Side-chain substitutions in a minibinder against anthranilate synthase component II

The target was anthranilate synthase component II from Pseudomonadota: MTRRHVLIIDNFDSFVFNVPQVMARAHDLTFDMVPNDAVEDRHLCLDRYSHVVISPGPGNPTDPADFGGSSRVIAFYAGRKPLLGICLGHQGIAAHFGARIETARRIMHGKSSRLEVTGDCPMFAGVGAPETMRYHSLVVAPGTLPPMFRVTAVTDDEHREIMAFSAPEQKIFALQFHPESVATPEGPRMLSNFLSIT

The starting design was an 88-residue minibinder: GITLDELLDRLTRRIVEAGASKDENYSISEEELRRILREIRDEAREAGLEGSLEELGFLFNLLISKLIPRKHRRKVVEVFRDVMAEVQ

This is the structural model for those sequences.
């Protein structure tokens, strides 16, 4: 049995510990929480982890002052081990591979959005049309995702905003919404699905 | 239960204390921080979020990126996390 040892890159999110807390409900795991400005610590061995999560956080993922060493972690894990980006992390993965990041049409949305799952993705196994908590000021600009990525969820409304994309062969998964939120009822299943990918 | 006003007052005091560490590069004044947190309260009320500490945390994330110097952001977030753990 392969033990799950999860690396969580902390982009200074107010509720970053919700991520491993939700994951631990479904899986026996250990985790290390590493701030994005401590990635170059020579005691950090990226190779020891089974999964990595790039957390939510404030700021702009295209600004190294805000995203720190998260880009280095993305580069290390892409194609090697499962990599999940949440909110800022979703945007940062997209930007790392050449997508443009722009201001969202609606900067503050205090309500959930129902999603349409639009692509086959292991993250959404057993997930229907989920209600998801959104809180972000930035989005991946439409039409700028590199062809290696497939959009896997959009808002179920006239705007059809990108809410998830993936590159399963590269083991990359990205969610614009917050699966760790109590207002994302199917979020625990999505996180459990992520941890089942090897 | 803590009320929204009590939470924001506690956050204000704790963040001001963290910022008052005499850091010359800290660009936000105590008065300006209090005004910002009052704006967060007002936005939360208009959005009907007074009873949702989680949504307040996400709103806080959004606003600190605009208002708190990058070098102090870690300390401010750690204070926020400490306060939220105390009330939840």
């Amino acid at each position: 049995m392969t033990r799950r040892h999860v690396l969580i890159i902390d982009n200074f999110d107010s509720f970053v510990f919700n991520v491993p807390q939700v994951m631990a409900r479904a899986h026996d795991l250990t985790f290390d929480m590493v701030p994005n400005d401590a990635v170059e610590d020579r005691h950090l061995c990226l190779d020891r982890y089974s999964h990595v999560v790039i957390s939510p956080g404030p700021g702009n993922p295209t600004d190294p002052a805000d995203f720190g060493g998260s880009s280095r972690v993305i580069a290390f894990y892409a194609g090697r081990k499962p990599l999940l980006g949440i909110c800022l992390g979703h945007q940062g993965i997209a930007a790392h591979f050449g997508a443009r990041i722009e201001t969202a049409r609606r900067i503050m949305h205090g309500k959930s959005s129902r999603l349409e799952v639009t692509g086959d993705c292991p993250m959404f196994a057993g997930v229907g049309a989920p209600e998801t908590m959104r809180y972000h000021s930035l989005v991946v600009a439409p039409g700028t995702l590199p062809p290696m990525f497939r959009v896997t969820a959009v808002t179920d409304d006239e705007h059809r905003e990108i809410m998830a994309f993936s590159a399963p062969e590269q083991k990359i998964f990205a969610l614009q919404f917050h699966p760790e939120s109590v207002a994302t009822p199917e979020g625990p299943r999505m996180l459990s699905n992520f941890l089942s990918i090897t | 239960g803590i009320t929204l006003d009590e939470l924001l007052d506690r956050l204000t005091r704790r963040i001001v204390e963290a910022g008052a560490s005499k850091d010359e590069n800290y660009s936000i004044s105590e008065e300006e921080l209090r005004r910002i947190l009052r704006e967060i309260r007002d936005e939360a009320r208009e959005a009907g979020l007074e009873g949702s500490l989680e949504e307040l945390g996400f709103l806080f994330n959004l606003l600190i990126s605009k208002l708190i110097p990058r070098k102090h952001r870690r300390k401010v977030v750690e204070v926020f996390r400490d306060v939220m753990a105390e009330v939840q």

The site consisted mostly of target loops, which the binder met with its third and fourth helices. Helix 3 ran past target Y135, H178 and S181 toward P58, while helix 4 covered target F12 and F15 and paired arginines with target D10, D37 and D66. Every structure and binding outcome here came from prediction, not measurement.

The first mutant was E43→P/E54→Q/F80→P. Binder E43, in helix 2, had no steady target contact, E54 in helix 3 hydrogen-bonded to target S181 and the V182 backbone, and F80 in helix 4 rested on target S14 and F15. The model indicated greatly impaired binding, with no reliable placement on the target. Proline lacks the backbone hydrogen that a helix needs, so the two prolines may have disrupted the fold.

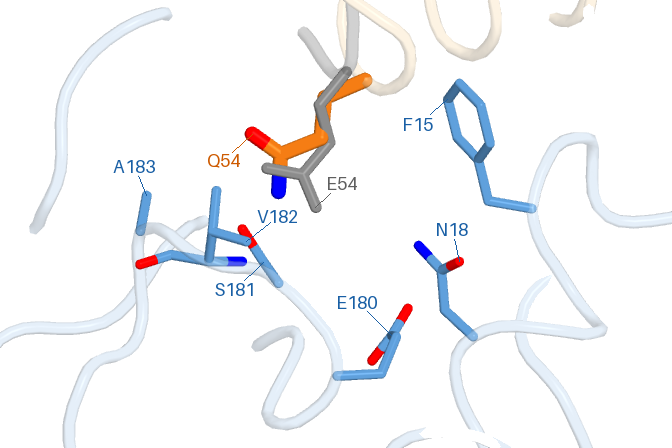
E54→Q laid onto the earlier design's pose, with the old side chain gray, the new one orange, and target residues including F15, S181 and V182 blue. Each close-up shows one of several predicted models, with close polar atoms joined by dashes; the text counts only contacts that most of the models share.

R70→Q changed a helix 4 residue that lay against target A65. In the prediction, it seemed binding-neutral and was not kept. Glutamine made the same contact, suggesting that a positive charge was unnecessary there.

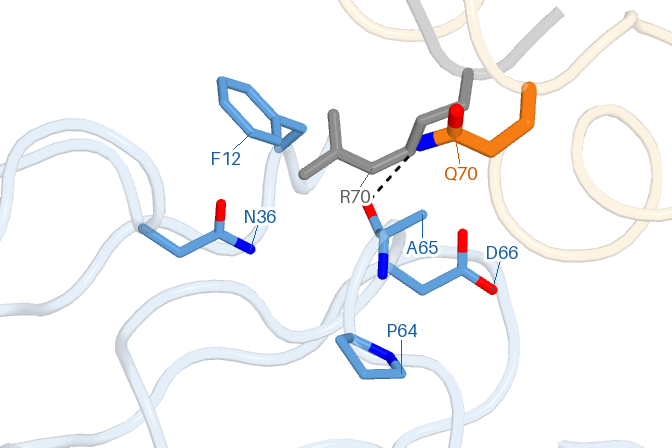
R70→Q beside target F12, N36, P64, A65 and D66.

E54→S/L62→E/R73→L replaced the glutamate bonded to target S181, a helix 3 leucine touching target S137, and a helix 4 arginine paired with target D66. Set against the best design so far, still the starting one, its predicted binding was indistinguishable. Binder S54 touched target F15, and E62 hydrogen-bonded to target S137 while lying along H109, Y135 and H136. Binder L73 only grazed target P58. The new contacts may have offset the lost ones.

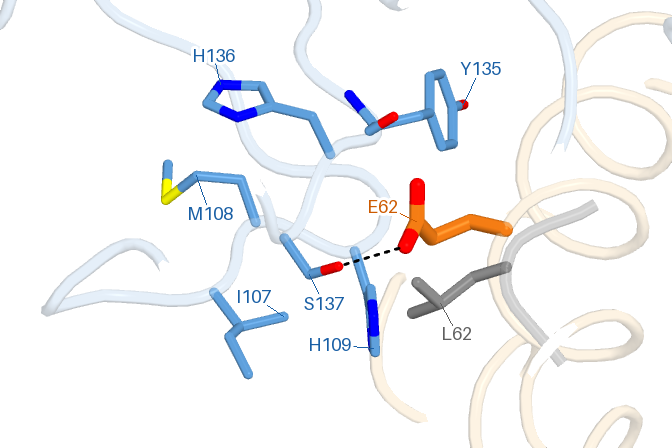
L62→E among target H109, Y135, H136 and S137.

E54→D/L62→N/F80→R altered side chains that met target S181, S137 and F15, respectively. Introducing these substitutions sharply decreased predicted affinity, and no dependable complex emerged. Making two hydrophobic side chains polar could have spoiled the packing, though no single substitution could be blamed.

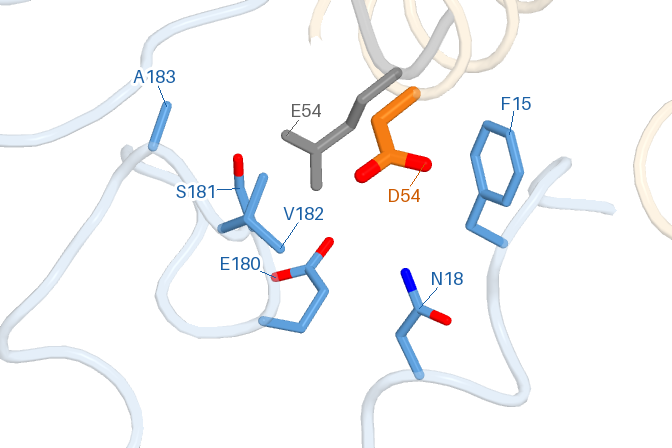
E54→D near target F15, N18, S181 and V182.

In F58→M/L62→I/R70→H, the original helix 3 phenylalanine had packed against target Y135, H178 and S181, while L62 and R70 had touched target S137 and A65. Computed binding was essentially unaltered, and the mutant was set aside. Binder M58 still met target Y135 and H178, I62 met target Y135 and H136, and H70 hydrogen-bonded to the target A65 backbone. The replacements apparently filled much the same roles.

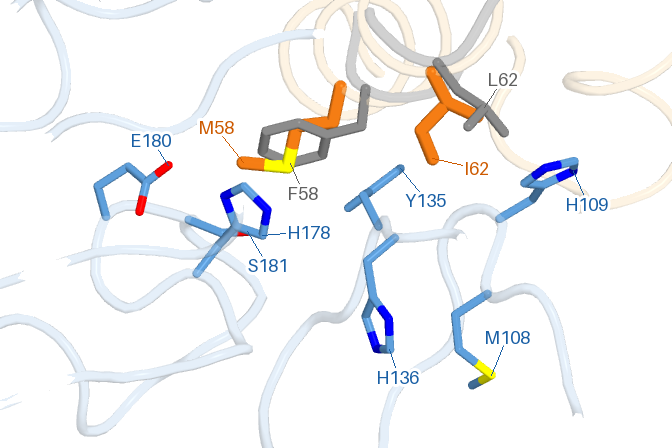
F58→M and L62→I with target Y135, H136, H178 and S181.

Next came E55→L/L62→Y/R81→L. In helix 3, E55 had only brushed target M133 and Y135, and L62 had touched target S137. In helix 4, R81 had formed a salt bridge with target D10 and a hydrogen bond to the D13 backbone. Relative to the best design so far, the mutant weakened the modelled association. Its placement was uncertain, but the loss of arginine's polar bonds or crowding by tyrosine might have contributed.

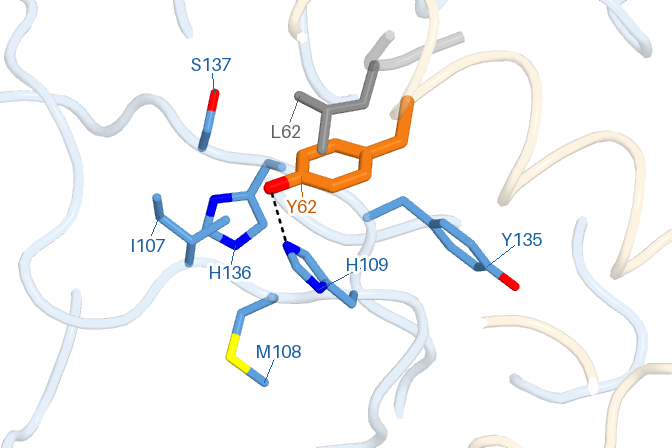
L62→Y beside target I107, H109, Y135 and S137.

E54→W/L62→I/R73→K revisited the residues contacting target S181, S137 and D66. The model reported about the same binding, so none of these substitutions was retained. Binder W54 spread over target F15, N18, E180 and S181, I62 touched target H109, and K73 preserved the salt bridge to target D66 while reaching F12. The broader packing perhaps only compensated for the hydrogen bonds lost with E54.

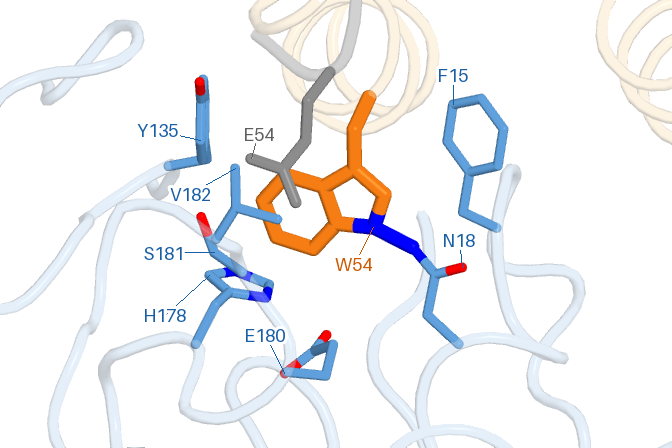
E54→W among target F15, N18, E180 and S181.

F58→R exchanged the ring lying against target Y135, H178 and S181 for a long, positively charged side chain. It appeared neutral for predicted binding and was not adopted. Arginine formed salt bridges with target D13 and E180, hydrogen-bonded to H178, and lay against F15 and Y135. The cost of stripping water from these charges may have cancelled the benefit of pairing them.

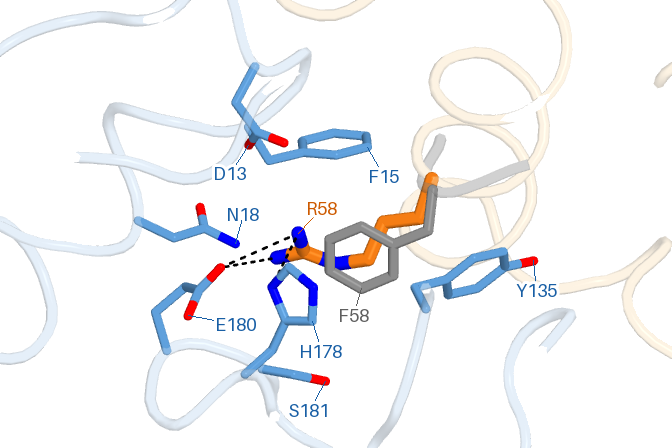
F58→R with target D13, F15, Y135, H178 and E180.

E54→A removed the carboxylate that bonded to target S181 and the V182 backbone. Compared with the best design so far, the mutant was indistinguishable in predicted binding, and the starting sequence stayed in place. Alanine touched target F15 instead. The glutamate's hydrogen bonds therefore seemed to bring little net benefit.

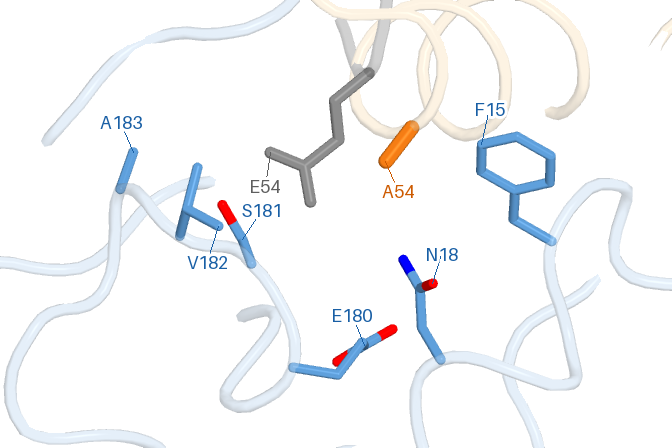
E54→A near target F15, N18, S181 and V182.

E43→V/F58→I/F80→D changed the noncontacting helix 2 glutamate and two phenylalanines, F58 against target Y135 and F80 against target S14 and F15. Introducing it decreased the expected affinity and left the bound arrangement unresolved. Valine, isoleucine and aspartate are all modest helix formers, and a charge probably suited the surface of target F15 poorly.

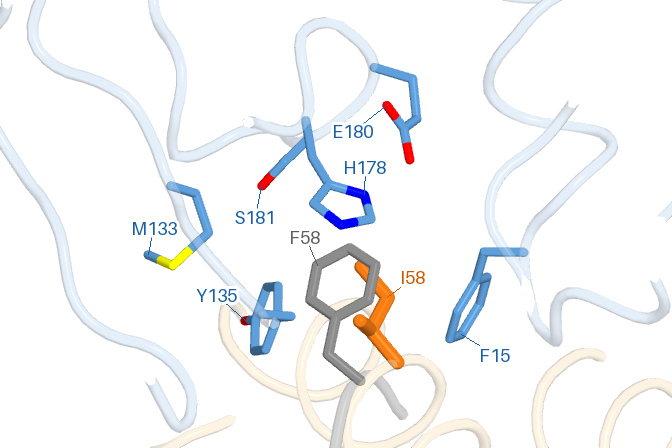
F58→I beside target Y135, H178, E180 and S181.

E54→A/F58→R/R70→Q combined three substitutions already tried singly, at residues that had touched target S181, Y135 and A65, respectively. Computed binding was much tighter, and this mutant became the best design so far. Binder A54 rested on target F15, and Q70 on target A65. Binder R58 formed a salt bridge with target E180, hydrogen-bonded to N18, and lay along Y135, H178 and S181. The unchanged binder E55 took over the hydrogen bond to the target V182 backbone.

Since each substitution had been neutral alone, the gain appeared cooperative. Removing E54 plausibly cleared space and a competing negative charge, letting R58 settle beside target E180. No pairs were tested, so the contribution of Q70 remained unknown.

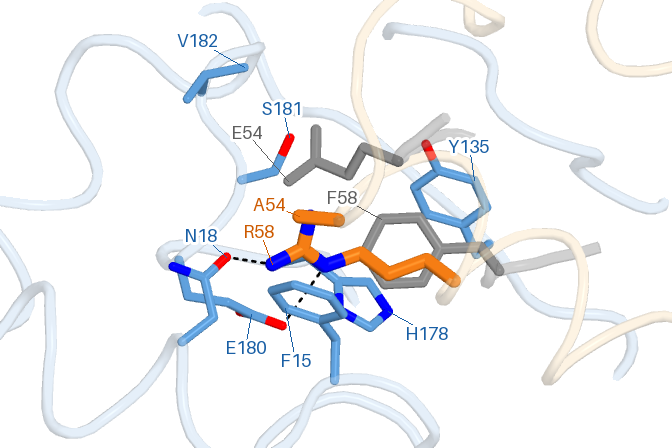
F58→R and E54→A among target F15, N18, Y135, H178 and E180.

On this new background, L49→M changed a binder loop residue that leaned on target Y135. Relative to the best design so far, it greatly weakened the predicted association and was discarded. Methionine made no lasting target contact, binder A54 left target F15, and binder E55 lost its hydrogen bonds to target S181 and V182. The loop substitution may have acted indirectly, by shifting the start of helix 3.

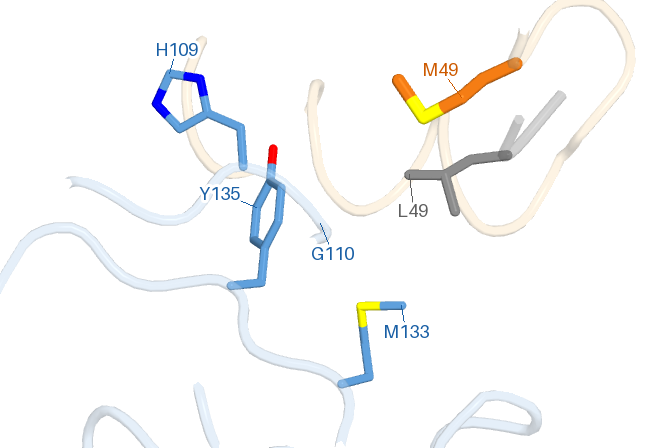
L49→M near target H109, G110, M133 and Y135.

K66→I replaced a helix 3 lysine that only skimmed target I107 and H109. The model indicated improved binding, and the substitution was carried forward. Isoleucine packed against target I107, as binder L62 now did too, probably forming a small hydrophobic cluster. Binder A54 also reached target N18. Binder L49 lost its contact with target Y135, suggesting that this contact was not itself essential.

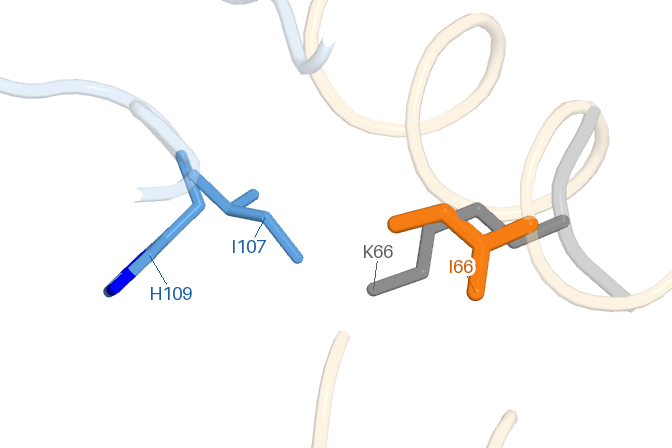
K66→I beside target I107 and H109.

L59→V/L62→G/R74→T shortened three side chains. In helix 3, L59 had lain against target H109 and Y135, and L62 against target I107, H109, H136 and S137. In helix 4, R74 had covered target F12, paired with D37, and hydrogen-bonded to N36 and the A65 backbone. In the prediction, the mutant seemed to hurt binding severely, and it could not be placed with confidence. The shorter side chains presumably fell short of their partners, and glycine may have loosened the helix.

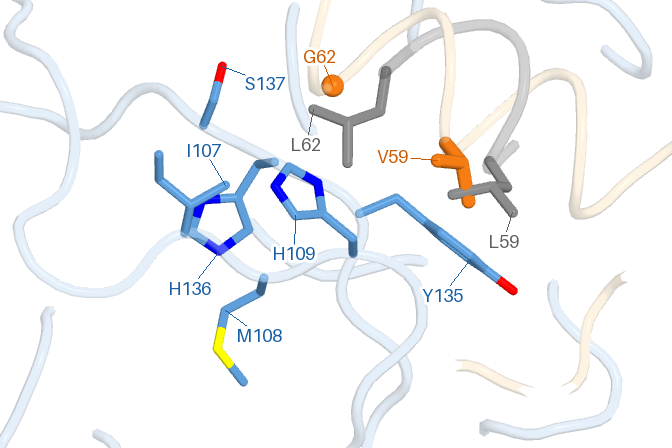
L62→G and L59→V with target I107, H109, Y135, H136 and S137.

L8→F/R74→P/F80→N changed a helix 1 leucine that lightly touched target G110 and Y135, the arginine paired with target D37, and the phenylalanine on target S14. Set against the best design so far, its predicted binding was far inferior, with no trustworthy bound structure. Proline could have both distorted helix 4 and removed the arginine's bonds, although its effect was not isolated.

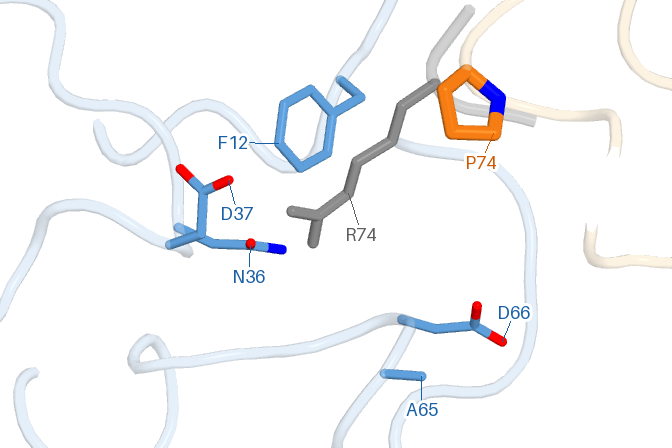
R74→P near target F12, N36, D37, A65 and D66.

The best design overall carried E54→A/F58→R/K66→I/R70→Q and had a confidently modelled interface, with far better predicted binding than the start: GITLDELLDRLTRRIVEAGASKDENYSISEEELRRILREIRDEAREAGLEGSLAELGRLFNLLISILIPQKHRRKVVEVFRDVMAEVQ

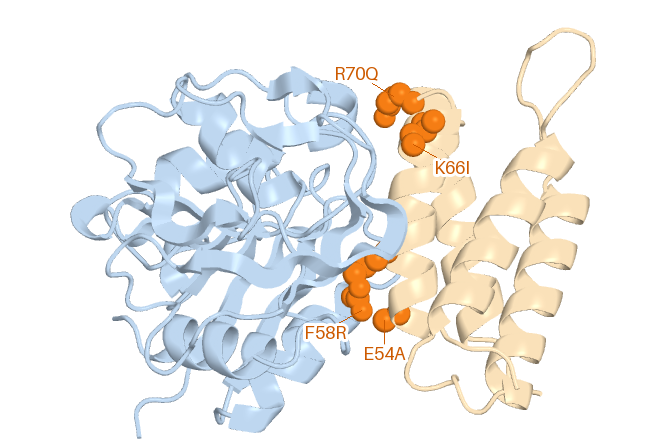
The whole final complex, with the target pale blue, the binder pale orange, and the side chains that differ from the start as orange spheres.

On binder helix 3, the predictions favored a small residue at 54 together with an arginine at 58 facing target E180, a pairing that was tested only alongside Q70. They also favored a hydrophobic side chain at 66 against target I107. Around these, binder E55 and N61 supplied hydrogen bonds, while L59 and L62 covered target H109, although position 62 had tolerated isoleucine and glutamate in combinations.

On helix 4, the favored design kept arginines at 73, 74 and 81 opposite the target's aspartates, and an aromatic ring at 80. The predictions argued against methionine at loop position 49. Less directly, because those substitutions came in groups, they also argued against proline or glycine in the contact helices and against replacing binder R74, F80 or R81.